Interviewer: The target is a PadR family transcriptional regulator from Spirochaetia.

Target sequence: MSAIDLVLLGLLVREEQSAYDLARQIETHDLGEVVRLSIPAVYKNVKSLHERGYLAAREERRGEMPERTVYALTENGRDYFYSLMEKYAAEKVRYRFDFNSVIMNLDKVPKKRREKLLALVKERLEKSGDEAVAGLAAWQQKLPMTGAILRQVELVNRALLAWINAVTKEL

Starting binder: SIKEKIKELLKKALSIANASEEIANEVIDKFDEYWDKAGESDVYAMVEAISDVMSDLDWSEEMLELLQEAFLLMKKGLEALQ

A model of the two together, with the target as the first chain:
């Protein structure tokens, strides 16, 4: 099971779509900043969801365009969507940042290197905050609930900046 | 070249997934087929064809990262050819 399945099922809840339509929406909205995604994985996971009975497929011809496969949730697909909603809502929260590995080893380097490393962490946090806000703002017109995720990102980034400043002072 | 860089990424992803030589060759053949027709190819159609060949492999996070990098290069390369 994966978070990409929940994203795909969510996009299909209110309308049927082709794998092409799903991949384009995911890339255009830059959902990779929220969920670890790969555009090739969209095709793999749609095919898997169909094979597992969560999606129904039909062929559609639009004028003189080539036929395309359009997917819709089955009744089992809707049940699976609700089960994944509950699963990820209840999932254990983890406070994992790769820079924690830098922090835990800071006492193993000379003080002048510690200052440089902490400055690098702070600089990345500042830049990443700006990048995440820009990416999430693009989603709000298409996925209005991402506004709640935007507020979360802003709060977390602010807390991390306060934290790194406190760590830097105690050197 | 961009084409050669994409092939290197695909081969690395296939190696990580322990793809058979037959599957690996088919992936490369599909990529070449769509790339050689770049003026009419959609990057999403190429990615779909390649992904279908690999659909039964076990996709690790490392493989997914390589495939996403390849997708971005495919998009850049096909846009430059058009």
């Amino acid at each position: 099971m994966s978070a990409i399945d929940l994203v795909l099922l969510g996009l299909l809840v209110r309308e049927e779509q082709s794998a092409y339509d799903l991949a384009r929406q995911i890339e255009t909205h830059d959902l990779g900043e929220v969920v670890r995604l790969s555009i090739p994985a969209v095709y793999k996971n749609v095919k898997s969801l169909h094979e597992r009975g969560y999606l129904a497929a039909r062929e559609e011809r639009r004028g003189e365009m080539p036929e395309r496969t359009v997917y819709a949730l089955t009744e089992n697909g809707r049940d699976y969507f609700y089960s994944l909603m509950e699963k990820y809502a209840a999932e254990k929260v983890r406070y994992r940042f790769d820079f924690n590995s830098v922090i835990m080893n800071l006492d193993k380097v000379p003080k002048k290197r510690r200052e440089k490393l902490l400055a690098l962490v702070k600089e990345r946090l500042e830049k990443s905050g700006d990048e995440a806000v820009a990416g999430l703002a693009a989603w709000q017109q298409k996925l209005p609930m991402t506004g709640a995720i935007l507020r979360q990102v802003e709060l977390v980034n602010r807390a991390l900046l306060a934290w790194i400043n406190a760590v830097t002072k105690e050197l | 070249s961009i084409k050669e860089k994409i092939k290197e990424l695909l081969k690395k992803a296939l190696s990580i997934a322990n793809a058979s030589e037959e599957i690996a060759n088919e992936v490369i053949d599909k990529f070449d087929e769509y790339w050689d027709k770049a003026g009419e190819s959609d990057v999403y159609a190429m990615v779909e064809a390649i992904s279908d060949v690999m659909s039964d492999l076990d996709w690790s996070e490392e493989m997914l990262e390589l495939l996403q990098e390849a997708f971005l290069l495919m998009k850049k390369g096909l846009e430059a050819l058009q």

Every structure and outcome here is computed, and none is measured.

Briefly, what does the binder swap L64->E do to binding?

Designer: It is predicted to improve it. On helix 4, L64 rests against target S38, whereas glutamate hydrogen-bonds to it. A polar partner probably suits that hydroxyl better. This variant becomes the reference, the design that further swaps build on.

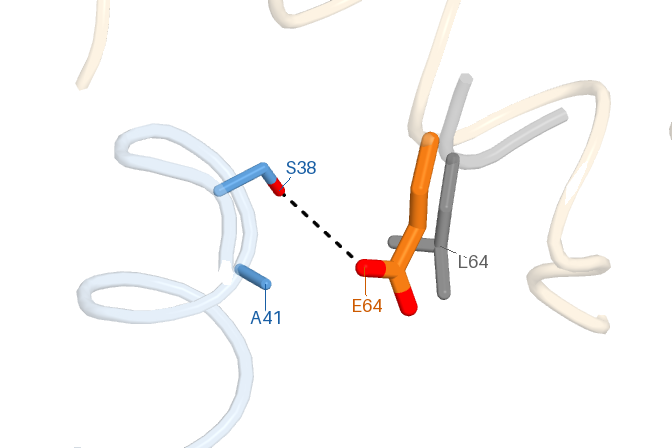
L64->E beside target S38 and A41, with the old side chain gray, the new one orange and target residues blue. Throughout, dashed lines are the polar contacts of just the one model drawn; only those that persist from model to model count as bonds in the text.

Interviewer: How do you rate Y44->S with Q68->N?

Designer: Very harmful, the predictions say. On helix 3, Y44 lies against target Y20, A23, R24 and I39 and hydrogen-bonds to E27. Serine keeps only Y20, and the binder shifts. On helix 4, N68 retains glutamine's bond to the target's I39 backbone, so I suspect the missing ring.

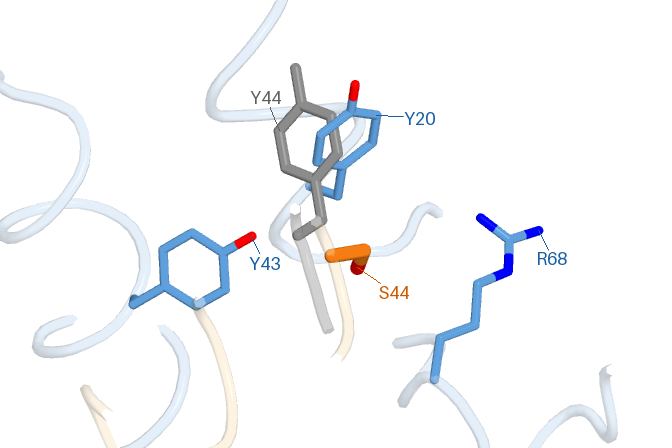
Y44->S near target Y20, Y43 and R68, with the old binder laid onto the new pose.

Interviewer: Where does Y44->R rank against the reference?

Designer: Below it in predicted binding. Arginine keeps target Y20 and bonds to the P66 backbone, but gives up tyrosine's other partners as the binder moves. It also sits near target R68, where like charges may repel.

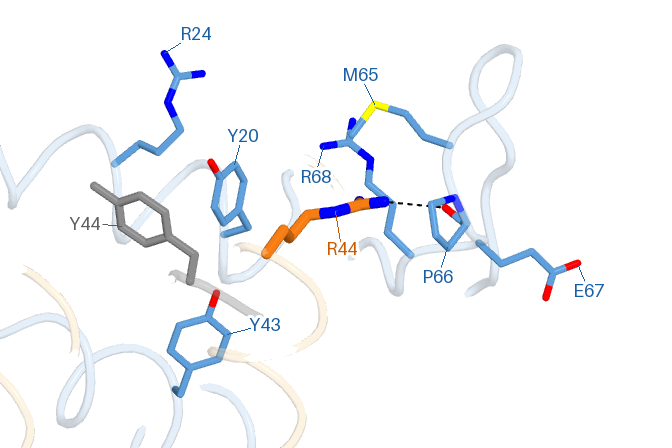
Y44->R among target Y20, R24, Y43, P66 and R68.

Interviewer: With S51->V and K75->M, is binding diminished?

Designer: Yes, as modelled. On helix 3, V51 trades serine's bond to the target's P40 backbone for contact with Y43. On helix 4, M75 trades lysine's salt bridge with target E27 for contact with I39. The binder shifts, and its Y44 loses E27 too. Those lost polar links may matter, but neither swap is isolated.

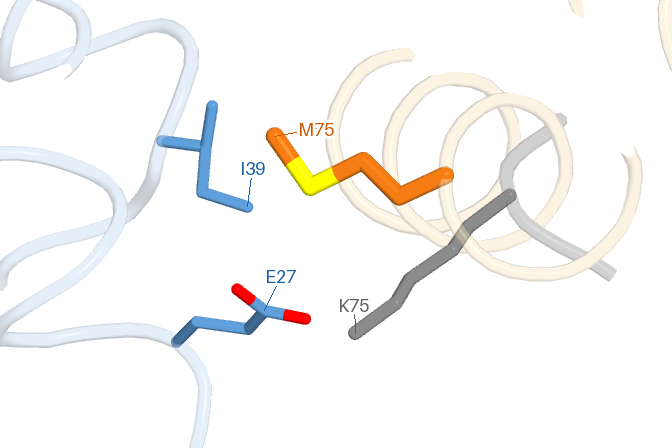
K75->M beside target E27 and I39.

Interviewer: If we make Y44->S alone, do we lose affinity?

Designer: Yes, predicted affinity falls sharply. Serine again reaches only target Y20, and the displaced binder's V47 and S51 let go of target P40. In this reference, the ring appears to anchor the binder by covering the patch around target A23 and R24.

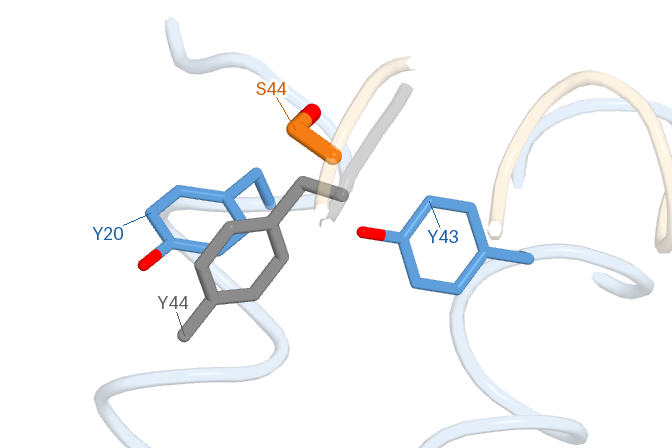
Y44->S near target Y20 and Y43, with the old binder laid onto the new pose.

Interviewer: Briefly, what do V47->L and K75->M do to binding?

Designer: They have essentially no predicted effect. On helix 3, L47 keeps valine's contact with target Y43 but exchanges P40 for Y20. M75 loses the salt bridge and spreads over target Y20, A23, R24 and E27, while binder Y44 withdraws from the last three in a shifted pose. The gains and losses may cancel, and the reference stands.

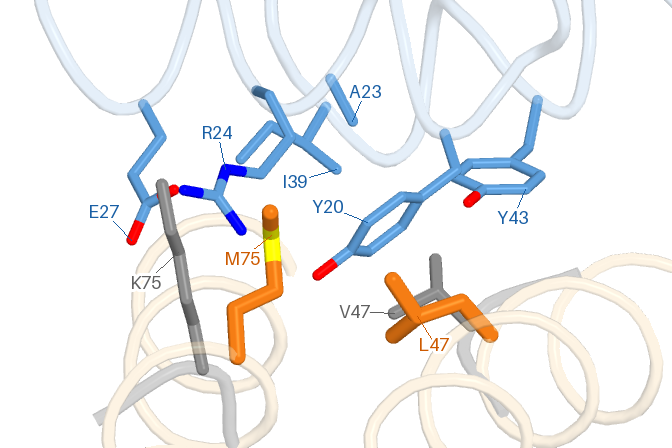
K75->M and V47->L near target Y20, A23, R24, E27 and Y43, with the old binder laid onto the new pose.

Interviewer: How do you rate F71->Y?

Designer: Neutral, most likely, going by the prediction. Either ring on helix 4 sits against target E27, I39 and P40. The added hydroxyl bonds to E27, perhaps only repaying the cost of leaving water. F71 stays.

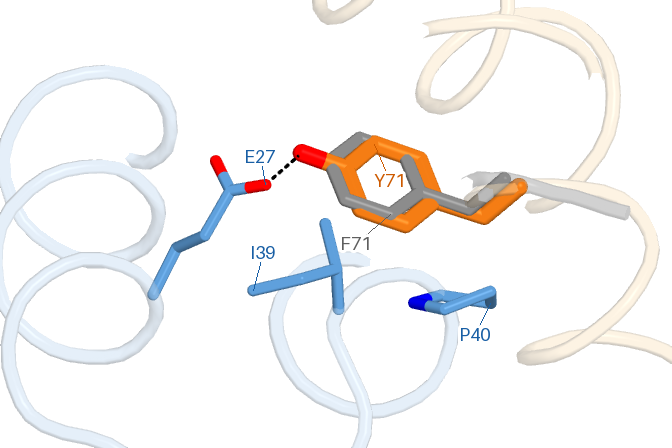
F71->Y beside target E27, I39 and P40.

Interviewer: Where does E61->D with L67->I rank?

Designer: Below the reference in computed binding. On helix 4, E61 forms a salt bridge with target R36, while aspartate finds no lasting partner. Binder position 67 touches target P40 either way. Aspartate's shorter reach is the likelier cause, though isoleucine could contribute.

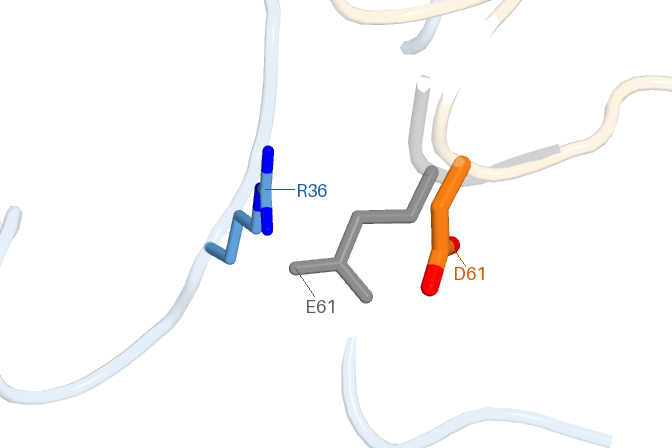
E61->D with target R36.

Interviewer: With E64->V, Q68->H and K75->E, is binding diminished?

Designer: Yes, greatly, in the prediction. The variant cannot be placed reliably, so there are no new contacts to explain it. The original residues make polar links to target S38, the I39 backbone and E27. Valine's side chain cannot hydrogen-bond, and glutamate might repel E27, but that is conjecture.

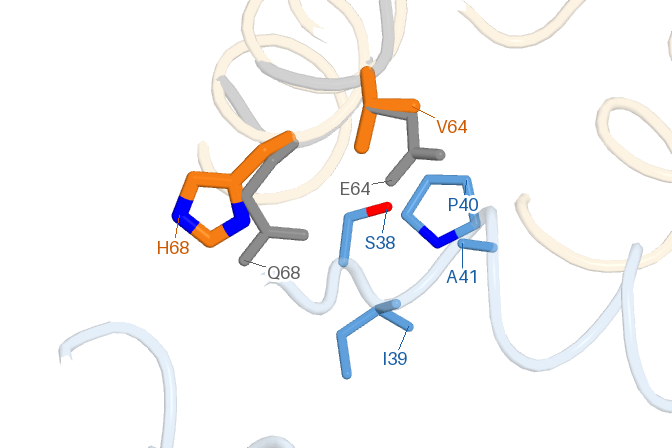
Q68->H and E64->V near target S38, I39, P40 and A41, with the variant laid onto the earlier design's pose.

Interviewer: If we make Q68->W, do we lose affinity?

Designer: Yes, modelled affinity drops steeply. Tryptophan still touches target S38 but lacks glutamine's bond to the I39 backbone, and binder E61 no longer lies against target R36. The bulky ring probably fits poorly where a small amide sits comfortably.

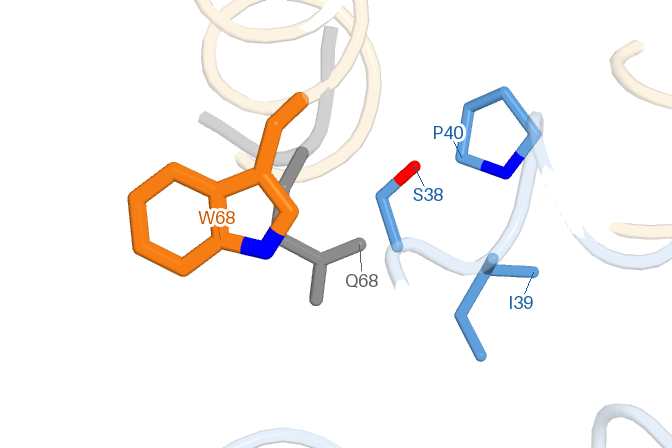
Q68->W beside target S38, I39 and P40.

Interviewer: Briefly, what do V47->L, S51->V and Q68->N do together?

Designer: They improve predicted binding. L47 adds target I39 to valine's P40 and Y43. V51 replaces serine's backbone bond with packing against target P40, Y43 and K44. N68 loses the bond to target I39 but touches P40 as well as S38, and binder D52 gains a salt bridge with target K47.

Fuller nonpolar cover around P40 may explain it. Each swap has appeared in a variant that brings no gain, so context seems to matter. All three enter the reference.

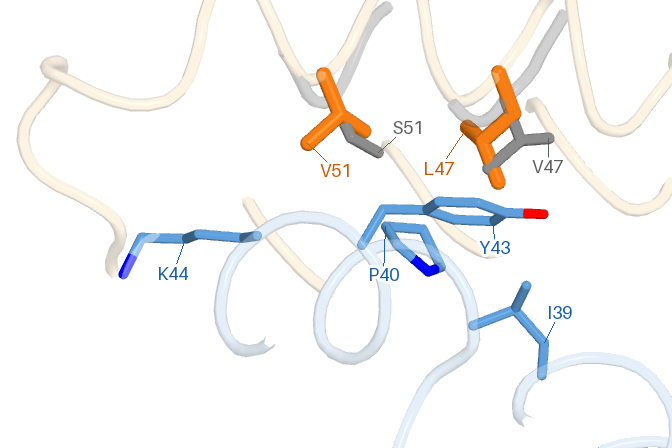
V47->L and V51, from S51->V, beside target I39, P40, Y43 and K44.

Interviewer: How do you rate I23->T, S55->K and K75->M?

Designer: Neutral, as far as the predictions go. Binder position 23, on helix 2, has no stable target partner either way. On helix 3, K55 loses serine's bond to target K47 and only grazes target K44 and E51. M75 exchanges the salt bridge for broad contact with target Y20, A23, R24, E27 and I39, while binder Y44 loses its E27 bond as the pose moves. These effects may offset one another, and none of the swaps is kept.

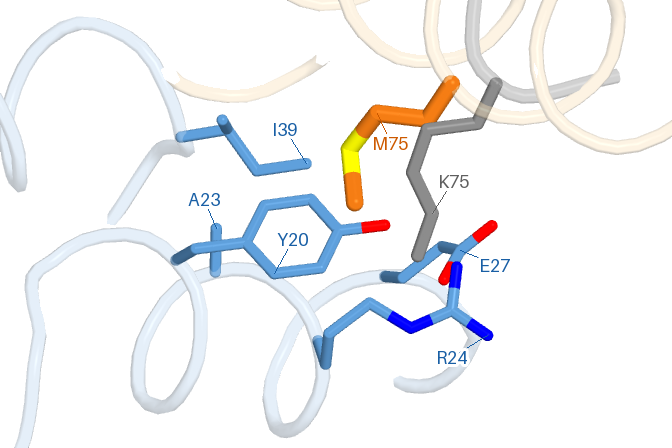
K75->M among target Y20, A23, R24, E27 and I39, with the old binder laid onto the new pose.

Interviewer: Where does Y44->S with K75->M rank?

Designer: Above the reference in predicted binding, so both are kept. The binder shifts, and M75 gives up lysine's salt bridge to cover target Y20, A23, R24, E27 and I39, largely tyrosine's former territory. S44 still touches target Y20 and hydrogen-bonds to target Y43.

My inference is that positions 44 and 75 compete for one patch. Removing the ring is costly when nothing replaces it, but may help once methionine can take over. The swaps already made at 47, 51 and 68 may also be needed.

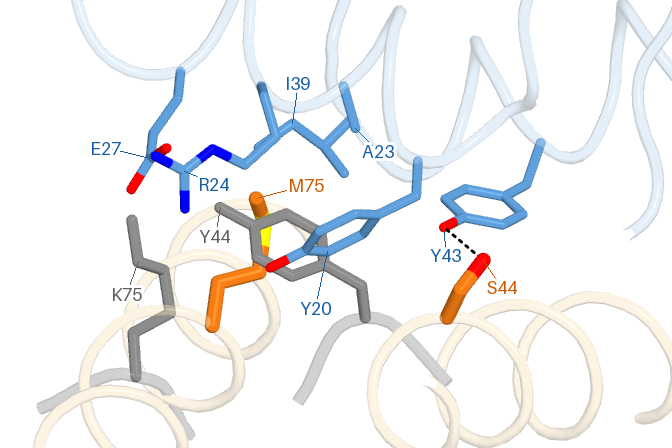
Y44->S and K75->M among target Y20, A23, R24, E27, I39 and Y43.

Interviewer: With S41->F, S44->R and M75->A, is binding diminished?

Designer: Yes, a large loss is predicted. Alanine holds none of methionine's contacts. R44 loses serine's bond to target Y43 and approaches the positive target R68. Binder position 41, on helix 3, touches target P66 either way. The vacated patch and charge repulsion are plausible causes, though their shares are unknown.

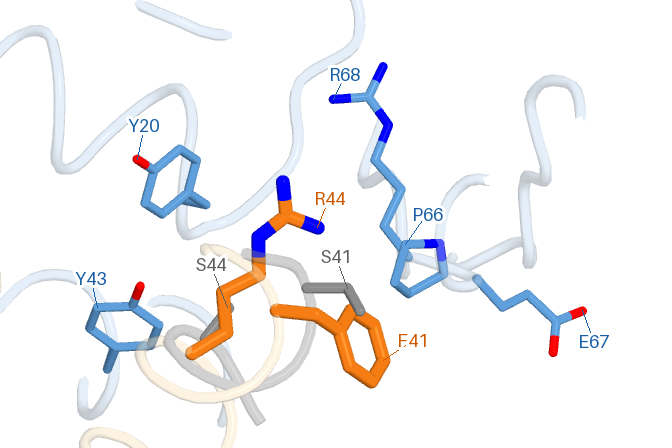
S44->R and S41->F near target Y20, Y43, P66 and R68.

Interviewer: If we make V43->I, do we lose affinity?

Designer: No, predicted affinity is kept. Both side chains rest on target Y20 from helix 3, and binder D42 picks up target P66. The extra carbon seems to add little, so V43 stays.

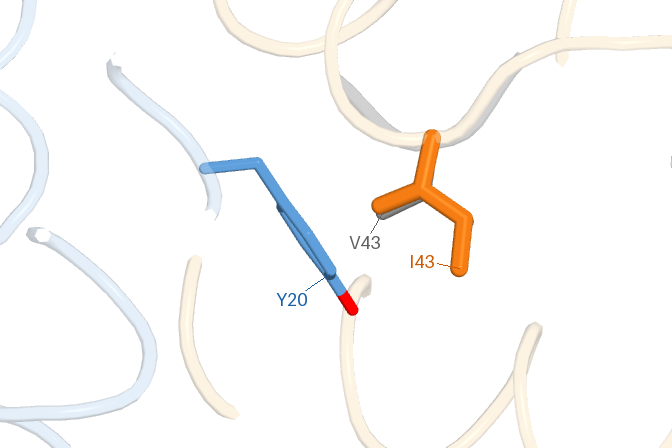
V43->I beside target Y20.

Interviewer: Briefly, what does S41->T do to binding?

Designer: No real effect is expected. Threonine loses serine's contact with target P66, while binder D42 gains one, which may compensate. The reference is unchanged.

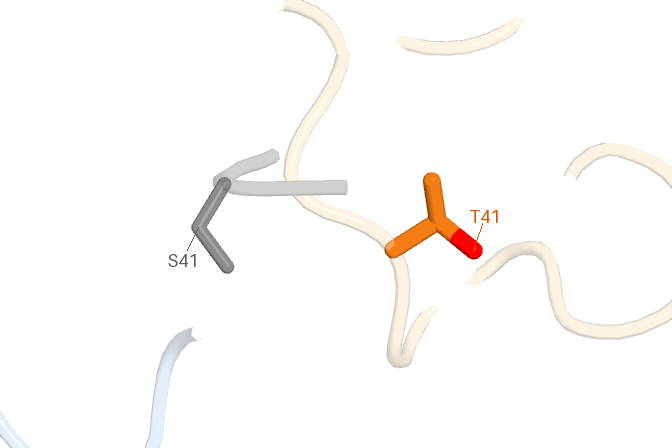
S41->T, with the old binder laid onto the new pose and no target residue close enough to draw.

Interviewer: Which design comes out best overall?

Designer: The one carrying Y44->S, V47->L, S51->V, L64->E, Q68->N and K75->M. It is predicted to bind far better than the starting binder, with a confidently modelled interface.

Its sequence: SIKEKIKELLKKALSIANASEEIANEVIDKFDEYWDKAGESDVSAMLEAIVDVMSDLDWSEEMEELLNEAFLLMMKGLEALQ

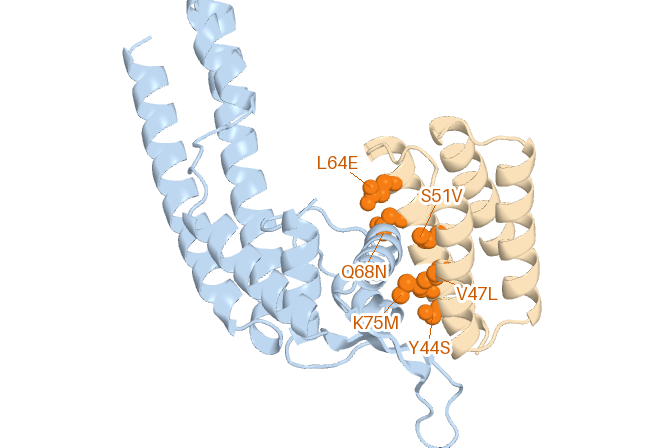
The whole final complex, with the target pale blue, the binder pale orange and side chains that differ from the start as orange spheres.

Interviewer: What does this target want from a binder?

Designer: The predictions favor nonpolar cover from helices 3 and 4 over two areas. Binder L47, V51, L67 and F71, with loop residue W59, gather around target P40 and Y43. The patch at target Y20, A23, R24 and E27 appears to need one large side chain: tyrosine at binder 44 or, better in this design, methionine at 75 with serine at 44.

Around these, they favor polar partners: binder E64 for target S38, an amide at 68 beside the target's I39 backbone, a full-length glutamate at 61 for target R36, and D52 opposite target K47.

They disfavor leaving that patch uncovered, placing arginine at binder 44 near target R68, and putting tryptophan at binder 68. Conservative swaps at binder 41, 43 and 71 make little predicted difference.